The target is a four helix bundle protein; the sequence used may be only one domain of it.

Target sequence: MHGENPLRTRRKQFALRVMKLVDALPNTRAGDVIGRQVLRAATSVGANYRAAKRGRSRAEFCAKLGIVEEACDECSYWLELLCESGMVAAEALDDLMREANEVTAMVVASIRTARD

Starting nanobody, numbered sequentially along the chain: QVKLQESGGGLVQPGGSLRLSCASSVPMEDVVAMGWYRQAPGKQRELVAGIFSKGDADYADSVKGRFTISRDDAKNTVFLQMNSLTTEDTAVYYCNAFVAIDFLAGNYWGQGTQVTVSS

Folding the sequences together gives this model.
Amino acid sequence: MHGENPLRTRRKQFALRVMKLVDALPNTRAGDVIGRQVLRAATSVGANYRAAKRGRSRAEFCAKLGIVEEACDECSYWLELLCESGMVAAEALDDLMREANEVTAMVVASIRTARD
Amino acid sequence: QVKLQESGGGLVQPGGSLRLSCASSVPMEDVVAMGWYRQAPGKQRELVAGIFSKGDADYADSVKGRFTISRDDAKNTVFLQMNSLTTEDTAVYYCNAFVAIDFLAGNYWGQGTQVTVSS
């Protein structure tokens, strides 16, 4: 009867939305290359975040979260490129790009909190 | 909402023992680290002991060998076993958790439990 809100799995929802986006890209060389890159980066975000939570120290958490931050920034870059190239309509990407930027901001804030 | 509930404080004689518990409202898989801080009247809050998700523990020098921190993931609970207590251990003890959920990390605090060591 319950099953409230899946927002606690934002990293999974983000990766799944990127998968759906990639499956919808045009069957062109640029679409193929960018699709592989954004999907790799998007799945790397979740995997490395899980690894960070299982760290043995605050330093290890911060180091792993640094990898997550890099992957998030890379995701944002590829999504911007899909939008600016006209390969995907801006309105189809708006929410996903906003999510990528929000995840980046949260990761940066989490690193700061861990260092305090 | 992350909530921490401390228990086990009280009055004890010097040389005695107490066991503090801190129950977390979130699963321990989301808890990167938990620990205990204490604050005596007129003093700054200080770290007593901390434990990470893999079980590594860290202790303040003043409690090494007397205090032991442990965790029970099935109960979402961290324990502080305090032995050989002295009057200098009198303080309010606060549970702290560093929790990471969906890219958000934060420090959360319990309301504190009083430990009083006196004759």

Both the structures and the judgements of binding below are computed, read from predicted complexes and how well their interfaces score; nothing here is measured.

## Step 1: Ala100Asp

The first substitution, Ala100Asp, is made in the starting nanobody, which serves as the parent sequence. It is predicted to diminish binding, so the parent stays as it is. Residue 100 sits in CDR3, the longest and most variable of the three binding loops. Alanine is small and nonpolar there, while aspartate is larger and carries a negative charge. Neither the parent nor the variant gives a placement on the target that can be trusted, so no contact can be named as lost or gained. One possible reason is the cost of burying a charge where a small neutral side chain had been.

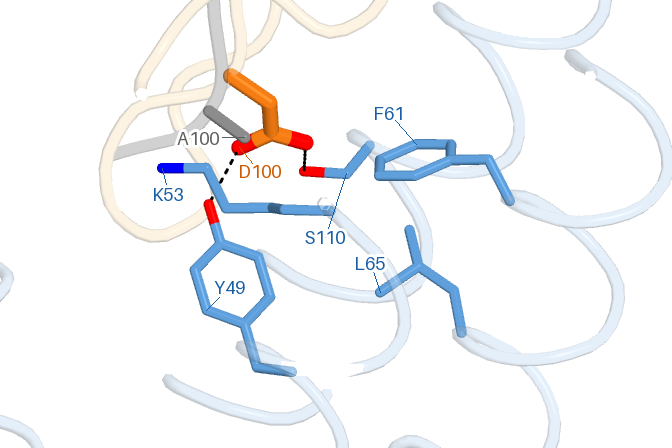
Ala100Asp in close-up, with the old side chain in gray, the new one in orange and the target's Tyr49, Lys53, Phe61, Leu65 and Ser110 in blue. Only one of the repeated predictions is pictured each time, with dashes for its possible hydrogen bonds; only those that persist from model to model count as bonds in the text.

## Step 2: Phe103Ile

Phe103Ile is also predicted to diminish binding, and the parent sequence is kept. Phe103 lies near the middle of CDR3. The substitution keeps the side chain nonpolar but replaces a broad, flat aromatic ring with a smaller branched chain. The modelled placements remain unreliable on both sides of the comparison, so the contacts do not explain the result. The lost ring may matter, since isoleucine offers less surface for packing.

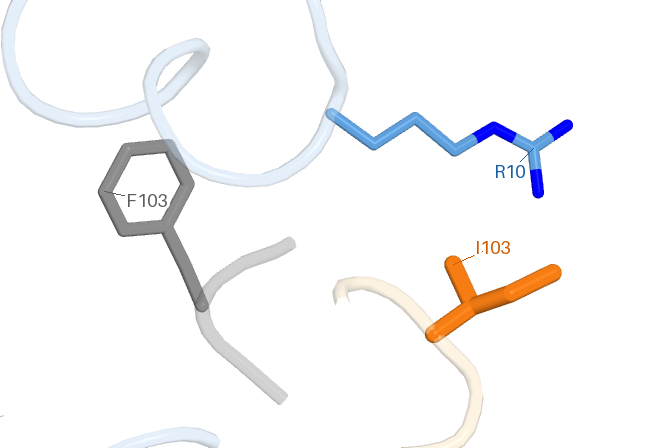
Phe103Ile in close-up, with the old binder laid onto the new pose and the target's Arg10 drawn.

## Step 3: Ser53Asp/Phe103Ile

Ser53Asp/Phe103Ile pairs the previous substitution with a new one in CDR2, and the pair is predicted to diminish binding. The parent sequence carries on unchanged. At position 53 a small polar side chain becomes a negatively charged one, which could in principle suit a target rich in arginine and lysine. Whatever Asp53 contributes, it does not lift the pair above the parent. Its own effect cannot be separated here, and without a dependable placement the contacts offer no explanation.

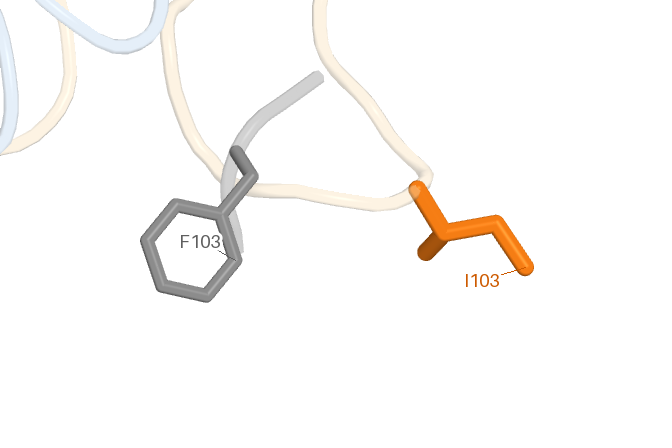
The Phe103Ile part of Ser53Asp/Phe103Ile in close-up, with the old binder laid onto the new pose and no target residue close enough to be drawn.

## Step 4: Ala105Thr

Ala105Thr, in the later part of CDR3, is predicted to diminish binding and is not carried forward. Threonine is bulkier than alanine and brings a hydroxyl group. The models still give no reliable view of what residue 105 touches, so any reason is tentative. The added size may simply be unwelcome at a position where a very small side chain had been.

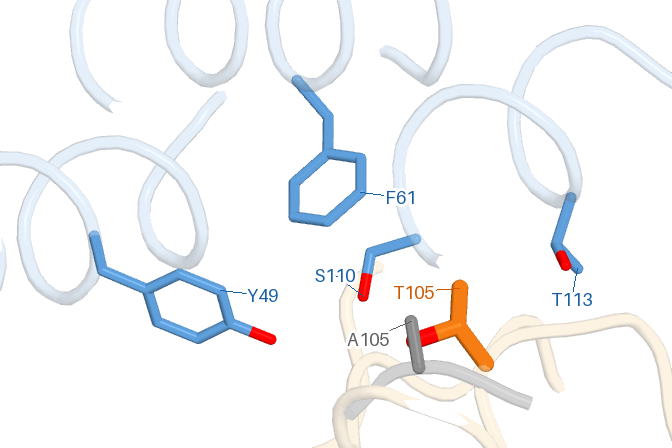
Ala105Thr in close-up, with the target's Tyr49, Phe61, Ser110 and Thr113 drawn.

## Step 5: Val32Pro

Val32Pro moves to CDR1, and here too the substitution is predicted to diminish binding. The parent sequence stands. Both residues are nonpolar, so polarity changes little. The larger difference is in the backbone, because proline is rigid and restricts the shapes a loop can take. A stiffened CDR1 may therefore present its neighbours less well, though no trustworthy contacts exist to test the idea.

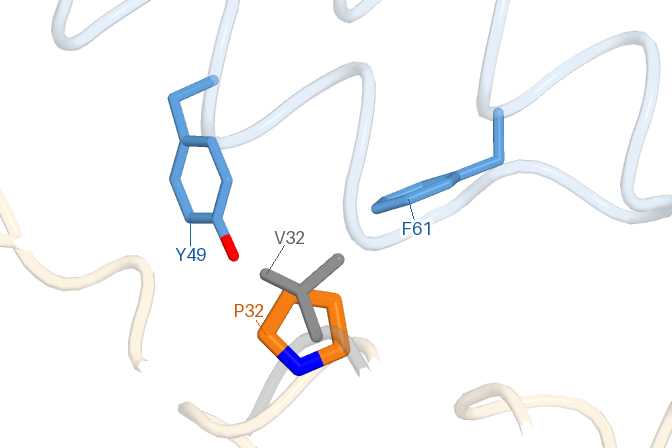
Val32Pro in close-up, with the old binder laid onto the new pose and the target's Tyr49 and Phe61 drawn.

## Step 6: Phe98Arg

Phe98Arg is predicted to diminish binding, leaving the parent sequence in place. Position 98 is near the start of CDR3. A greasy aromatic side chain gives way to a long, positively charged one, about as large a change in character as a single substitution can make. With no dependable placement before or after, the likeliest reading is only that this position prefers a nonpolar side chain to a charged one.

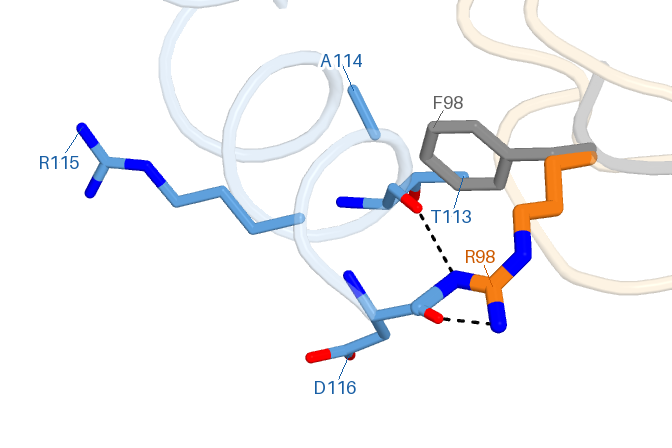
Phe98Arg in close-up, with the old binder laid onto the new pose and the target's Thr113, Ala114, Arg115 and Asp116 drawn.

## Step 7: Asp56Asn

Asp56Asn, in CDR2, is predicted to boost binding, and it becomes part of the parent sequence. The two side chains are nearly the same size, but asparagine is neutral where aspartate is negative. The parent's placement could not be trusted, whereas the variant's can. In the new model, Asn56 rests against the target's Arg56, and its side chain hydrogen-bonds to that residue's backbone. An uncharged amide may suit this backbone contact well, but the lack of a reliable earlier model means no direct comparison with Asp56 is possible.

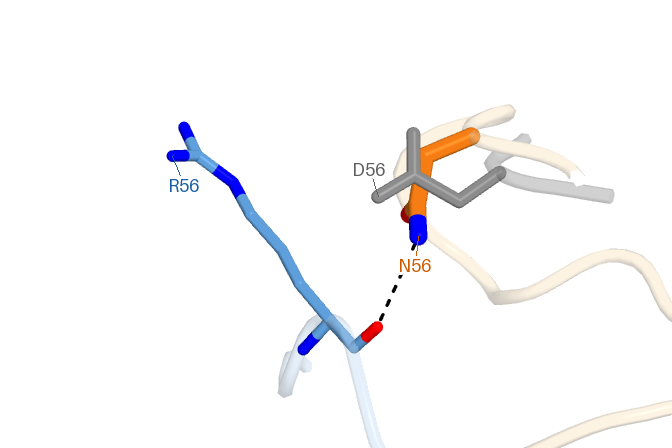
Asp56Asn in close-up, with the target's Arg56 drawn.

## Step 8: Ala100Ser

Ala100Ser returns to the CDR3 position of step 1, and this time the substitution is predicted to boost binding. Ser100 joins the parent sequence. In the previous model, Ala100 lies against the target's Lys53 and Phe61, and its backbone hydrogen-bonds to Lys53. Serine keeps the contact with Phe61 and adds a hydrogen bond to the target's Tyr49, while the Lys53 contacts are absent from this model. Elsewhere, the binder's Phe52 now meets the target's Arg58, and its Phe103 reaches Val68. A likely reason is that serine supplies a polar group while staying small and uncharged, unlike the aspartate tried earlier.

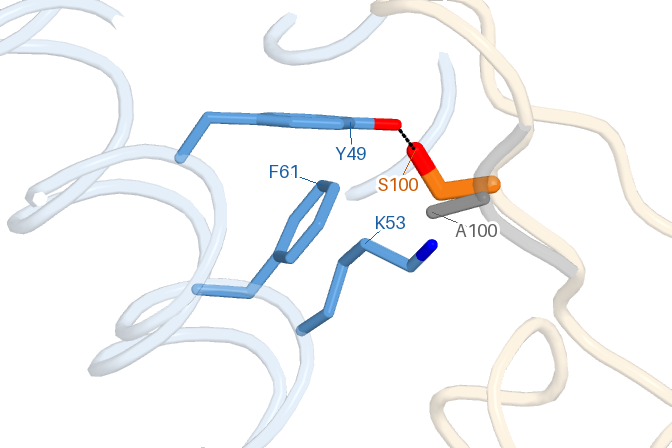
Ala100Ser in close-up, with the target's Tyr49, Lys53 and Phe61 drawn.

## Step 9: Asp102Glu

Asp102Glu is predicted to diminish binding sharply, and the parent sequence is retained. In that parent, Asp102 of CDR3 sits against the target's Arg10, and its backbone hydrogen-bonds to Tyr49. Glutamate has the same negative charge on a slightly longer side chain, yet the variant's model no longer settles on a believable placement. Since the charge is preserved, the extra length is the plainest suspect.

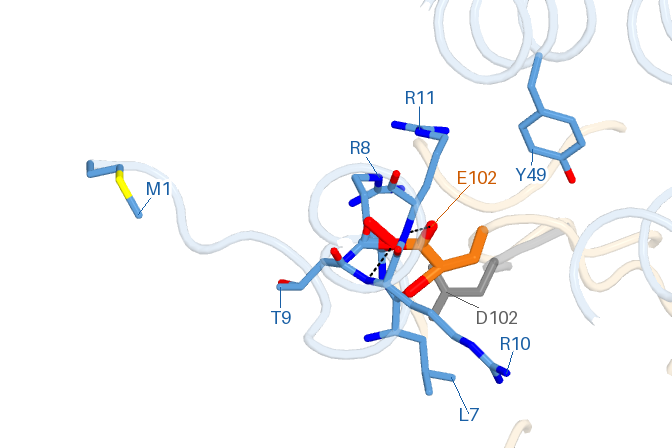
Asp102Glu in close-up, with the target's Met1, Leu7, Arg8, Thr9, Arg10, Arg11 and Tyr49 drawn.

## Step 10: Asp102Phe

Asp102Phe, at the same position, is likewise predicted to diminish binding by a large margin. Asp102 stays in the parent sequence, with its contact to the target's Arg10 and its backbone hydrogen bond to Tyr49. Phenylalanine removes the negative charge and adds a bulky ring, and once more the placement becomes untrustworthy. Glutamate and phenylalanine share only their greater size, so a tight fit around residue 102 could account for both results; the missing charge may add to the problem here.

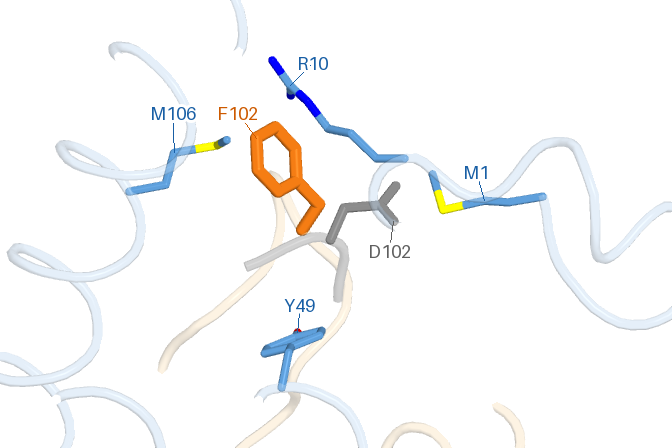
Asp102Phe in close-up, with the variant laid onto the earlier design's pose and the target's Met1, Arg10, Tyr49 and Met106 drawn.

## Step 11: Phe98Tyr

Phe98Tyr is predicted to diminish binding strongly, so Phe98 remains. In the parent sequence's model, this CDR3 ring packs against the target's Arg58, Phe61, Thr113 and Ala114. Tyrosine keeps the ring and adds just one hydroxyl group, but the variant has no dependable placement. The new polar group may sit poorly in these largely nonpolar surroundings, a reading that also fits the arginine result at this position.

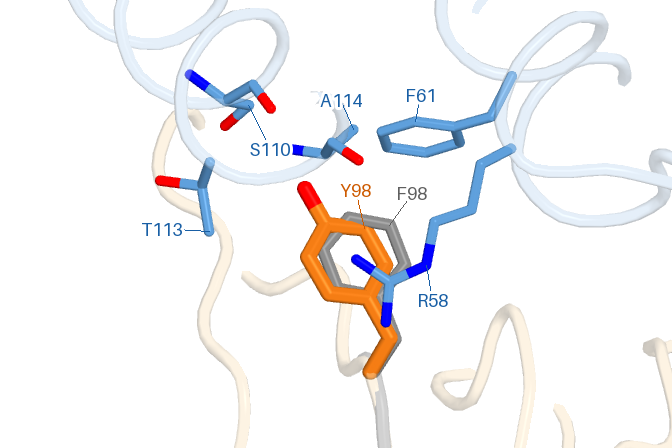
Phe98Tyr in close-up, with the variant laid onto the earlier design's pose and the target's Arg58, Phe61, Ser110, Thr113 and Ala114 drawn.

## Step 12: Phe103Ile/Asn107Gly

Phe103Ile/Asn107Gly changes two CDR3 residues at once, and the pair is predicted to diminish binding greatly. Neither substitution is kept. The parent's Phe103 is packed among the target's Arg10, Arg11, Val45, Tyr49, Val68, Val103, Met106 and Val107, and its backbone hydrogen-bonds to Tyr49 and Ser110. Asn107 hydrogen-bonds to the target's Arg58. Isoleucine would fill less of that broad pocket, and glycine has no side chain with which to replace the asparagine contact. Either loss could contribute, and this step does not separate them.

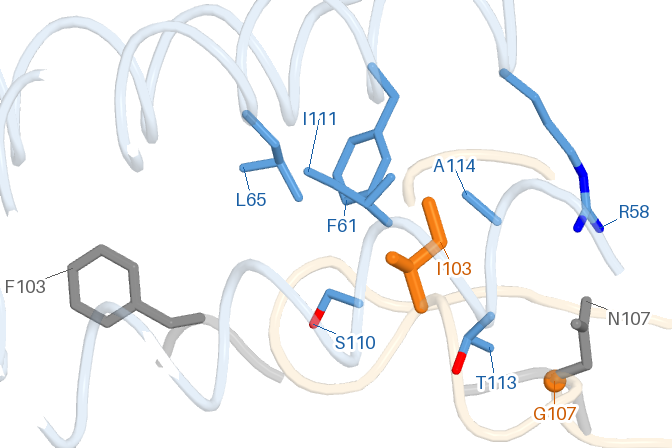
Phe103Ile/Asn107Gly in close-up, with the variant laid onto the earlier design's pose and the target's Arg58, Phe61, Leu65, Ser110, Ile111, Thr113 and Ala114 drawn.

## Step 13: Asp30Ser/Asn107Tyr

Asp30Ser/Asn107Tyr joins a CDR1 substitution to one in CDR3, and together they are predicted to diminish binding by a wide margin. The parent sequence keeps both original residues. There, Asp30 forms a salt bridge with the target's Lys53, and Asn107 hydrogen-bonds to Arg58. Serine cannot form a salt bridge because it has no charge, while tyrosine is far bulkier than asparagine. Both changes are plausible causes, but their shares remain unknown.

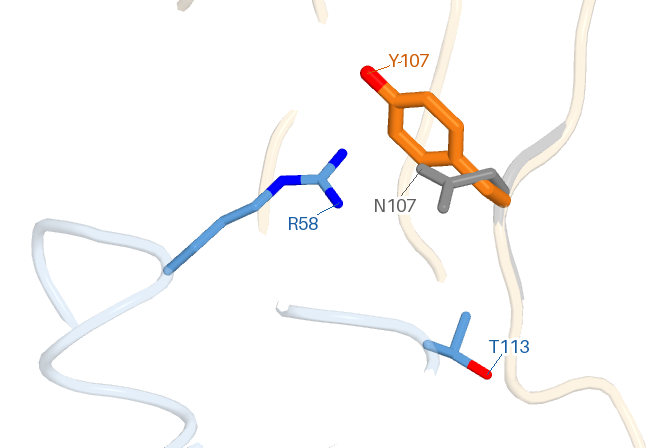
The Asn107Tyr part of Asp30Ser/Asn107Tyr in close-up, with the variant laid onto the earlier design's pose and the target's Arg58 and Thr113 drawn.

## Step 14: Phe98Leu

Phe98Leu is predicted to boost binding, and Leu98 enters the parent sequence. The new side chain still packs against the target's Arg58, Phe61 and Ala114, giving up only the contact with Thr113. Two hydrogen bonds appear elsewhere in CDR3: the binder's Asn96 to the target's Arg58, and the Asp102 side chain to the backbone of Arg10. Leucine is smaller than phenylalanine but equally free of polar groups, which may let the loop settle better without exposing the pocket to polarity.

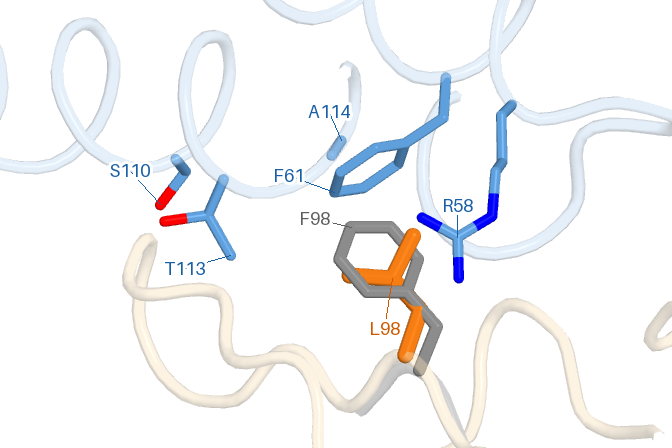
Phe98Leu in close-up, with the target's Arg58, Phe61, Ser110, Thr113 and Ala114 drawn.

## Step 15: Leu104Ile

Leu104Ile is predicted to leave binding essentially unchanged, and the parent sequence keeps Leu104. This CDR3 side chain packs against the target's Met106, and isoleucine does the same. The two residues are equally nonpolar and alike in size, which probably explains the near tie. The hydrogen bond from Asp102 to the backbone of the target's Arg10 is missing from the variant's model, with no clear penalty.

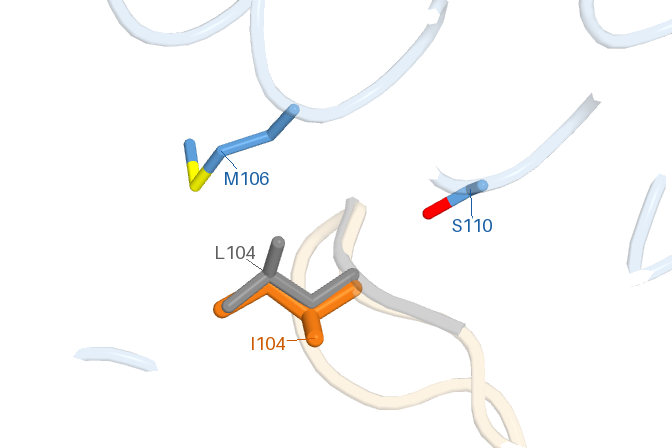
Leu104Ile in close-up, with the target's Met106 and Ser110 drawn.

## Step 16: Glu29His/Ala33Glu

Glu29His/Ala33Glu alters two CDR1 residues, and the pair is predicted to boost binding. Both substitutions are carried forward. Glu29 makes only slight contact with the target's Lys53; His29 is similarly peripheral, grazing Glu4 and Lys53. The clearer change is at position 33, where alanine has no lasting contact and glutamate forms a salt bridge with the target's Arg58. That pairing of opposite charges is the likelier source of the gain, although the two substitutions are never tested apart.

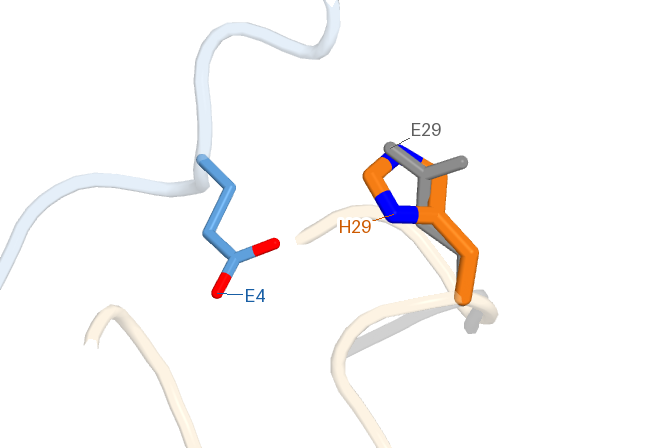
The Glu29His part of Glu29His/Ala33Glu in close-up, with the target's Glu4 drawn.

## The final sequence

The best design overall is the one from step 16. It carries Glu29His, Ala33Glu, Asp56Asn, Phe98Leu and Ala100Ser, and is predicted to bind far better than the starting nanobody.

Final nanobody: QVKLQESGGGLVQPGGSLRLSCASSVPMHDVVEMGWYRQAPGKQRELVAGIFSKGNADYADSVKGRFTISRDDAKNTVFLQMNSLTTEDTAVYYCNALVSIDFLAGNYWGQGTQVTVSS

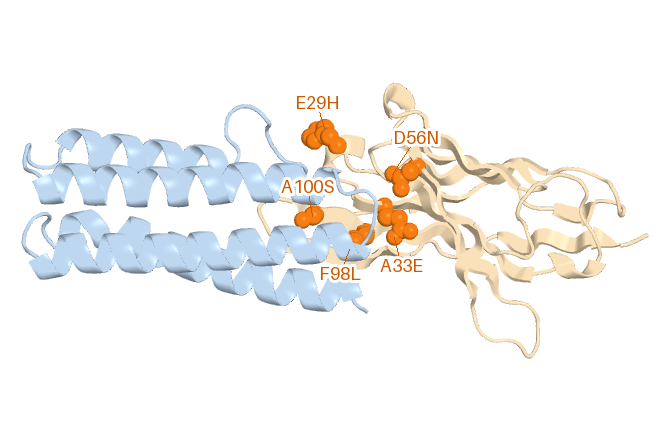
The whole final complex, with the target in pale blue, the binder in pale orange and the side chains that differ from the start shown as orange spheres.

## What this target wants from a binder

The predictions favor a CDR3 that carries most of the interface, with CDR1 and CDR2 adding polar and charged contacts around it. Phe103 is the main nonpolar anchor, set among the target's Val45, Tyr49, Val68, Val103, Met106 and Val107. Isoleucine fares worse there in every trial, though only once alone, and then without a trusted placement. Position 98 wants a purely nonpolar side chain: leucine is preferred to phenylalanine, while tyrosine and arginine are disfavored. Position 104 accepts leucine or isoleucine against Met106.

Small side chains suit the tighter spots. Serine is favored at 100, alanine looks better than threonine at 105, and aspartate at 102 outperforms both larger replacements.

The target's basic residues reward well-placed partners. Glu33 pairs with Arg58 and Asp30 with Lys53, while Asn107 hydrogen-bonds to Arg58; all three were tested only alongside other substitutions, so their individual worth is uncertain. Negative charge is not a general remedy, as Asp100 and the neutral Asn56 suggest. In CDR2, Asn56 is favored for its contact with Arg56. What to avoid is extra bulk at 102, polarity at 98 and a smaller side chain in place of Phe103.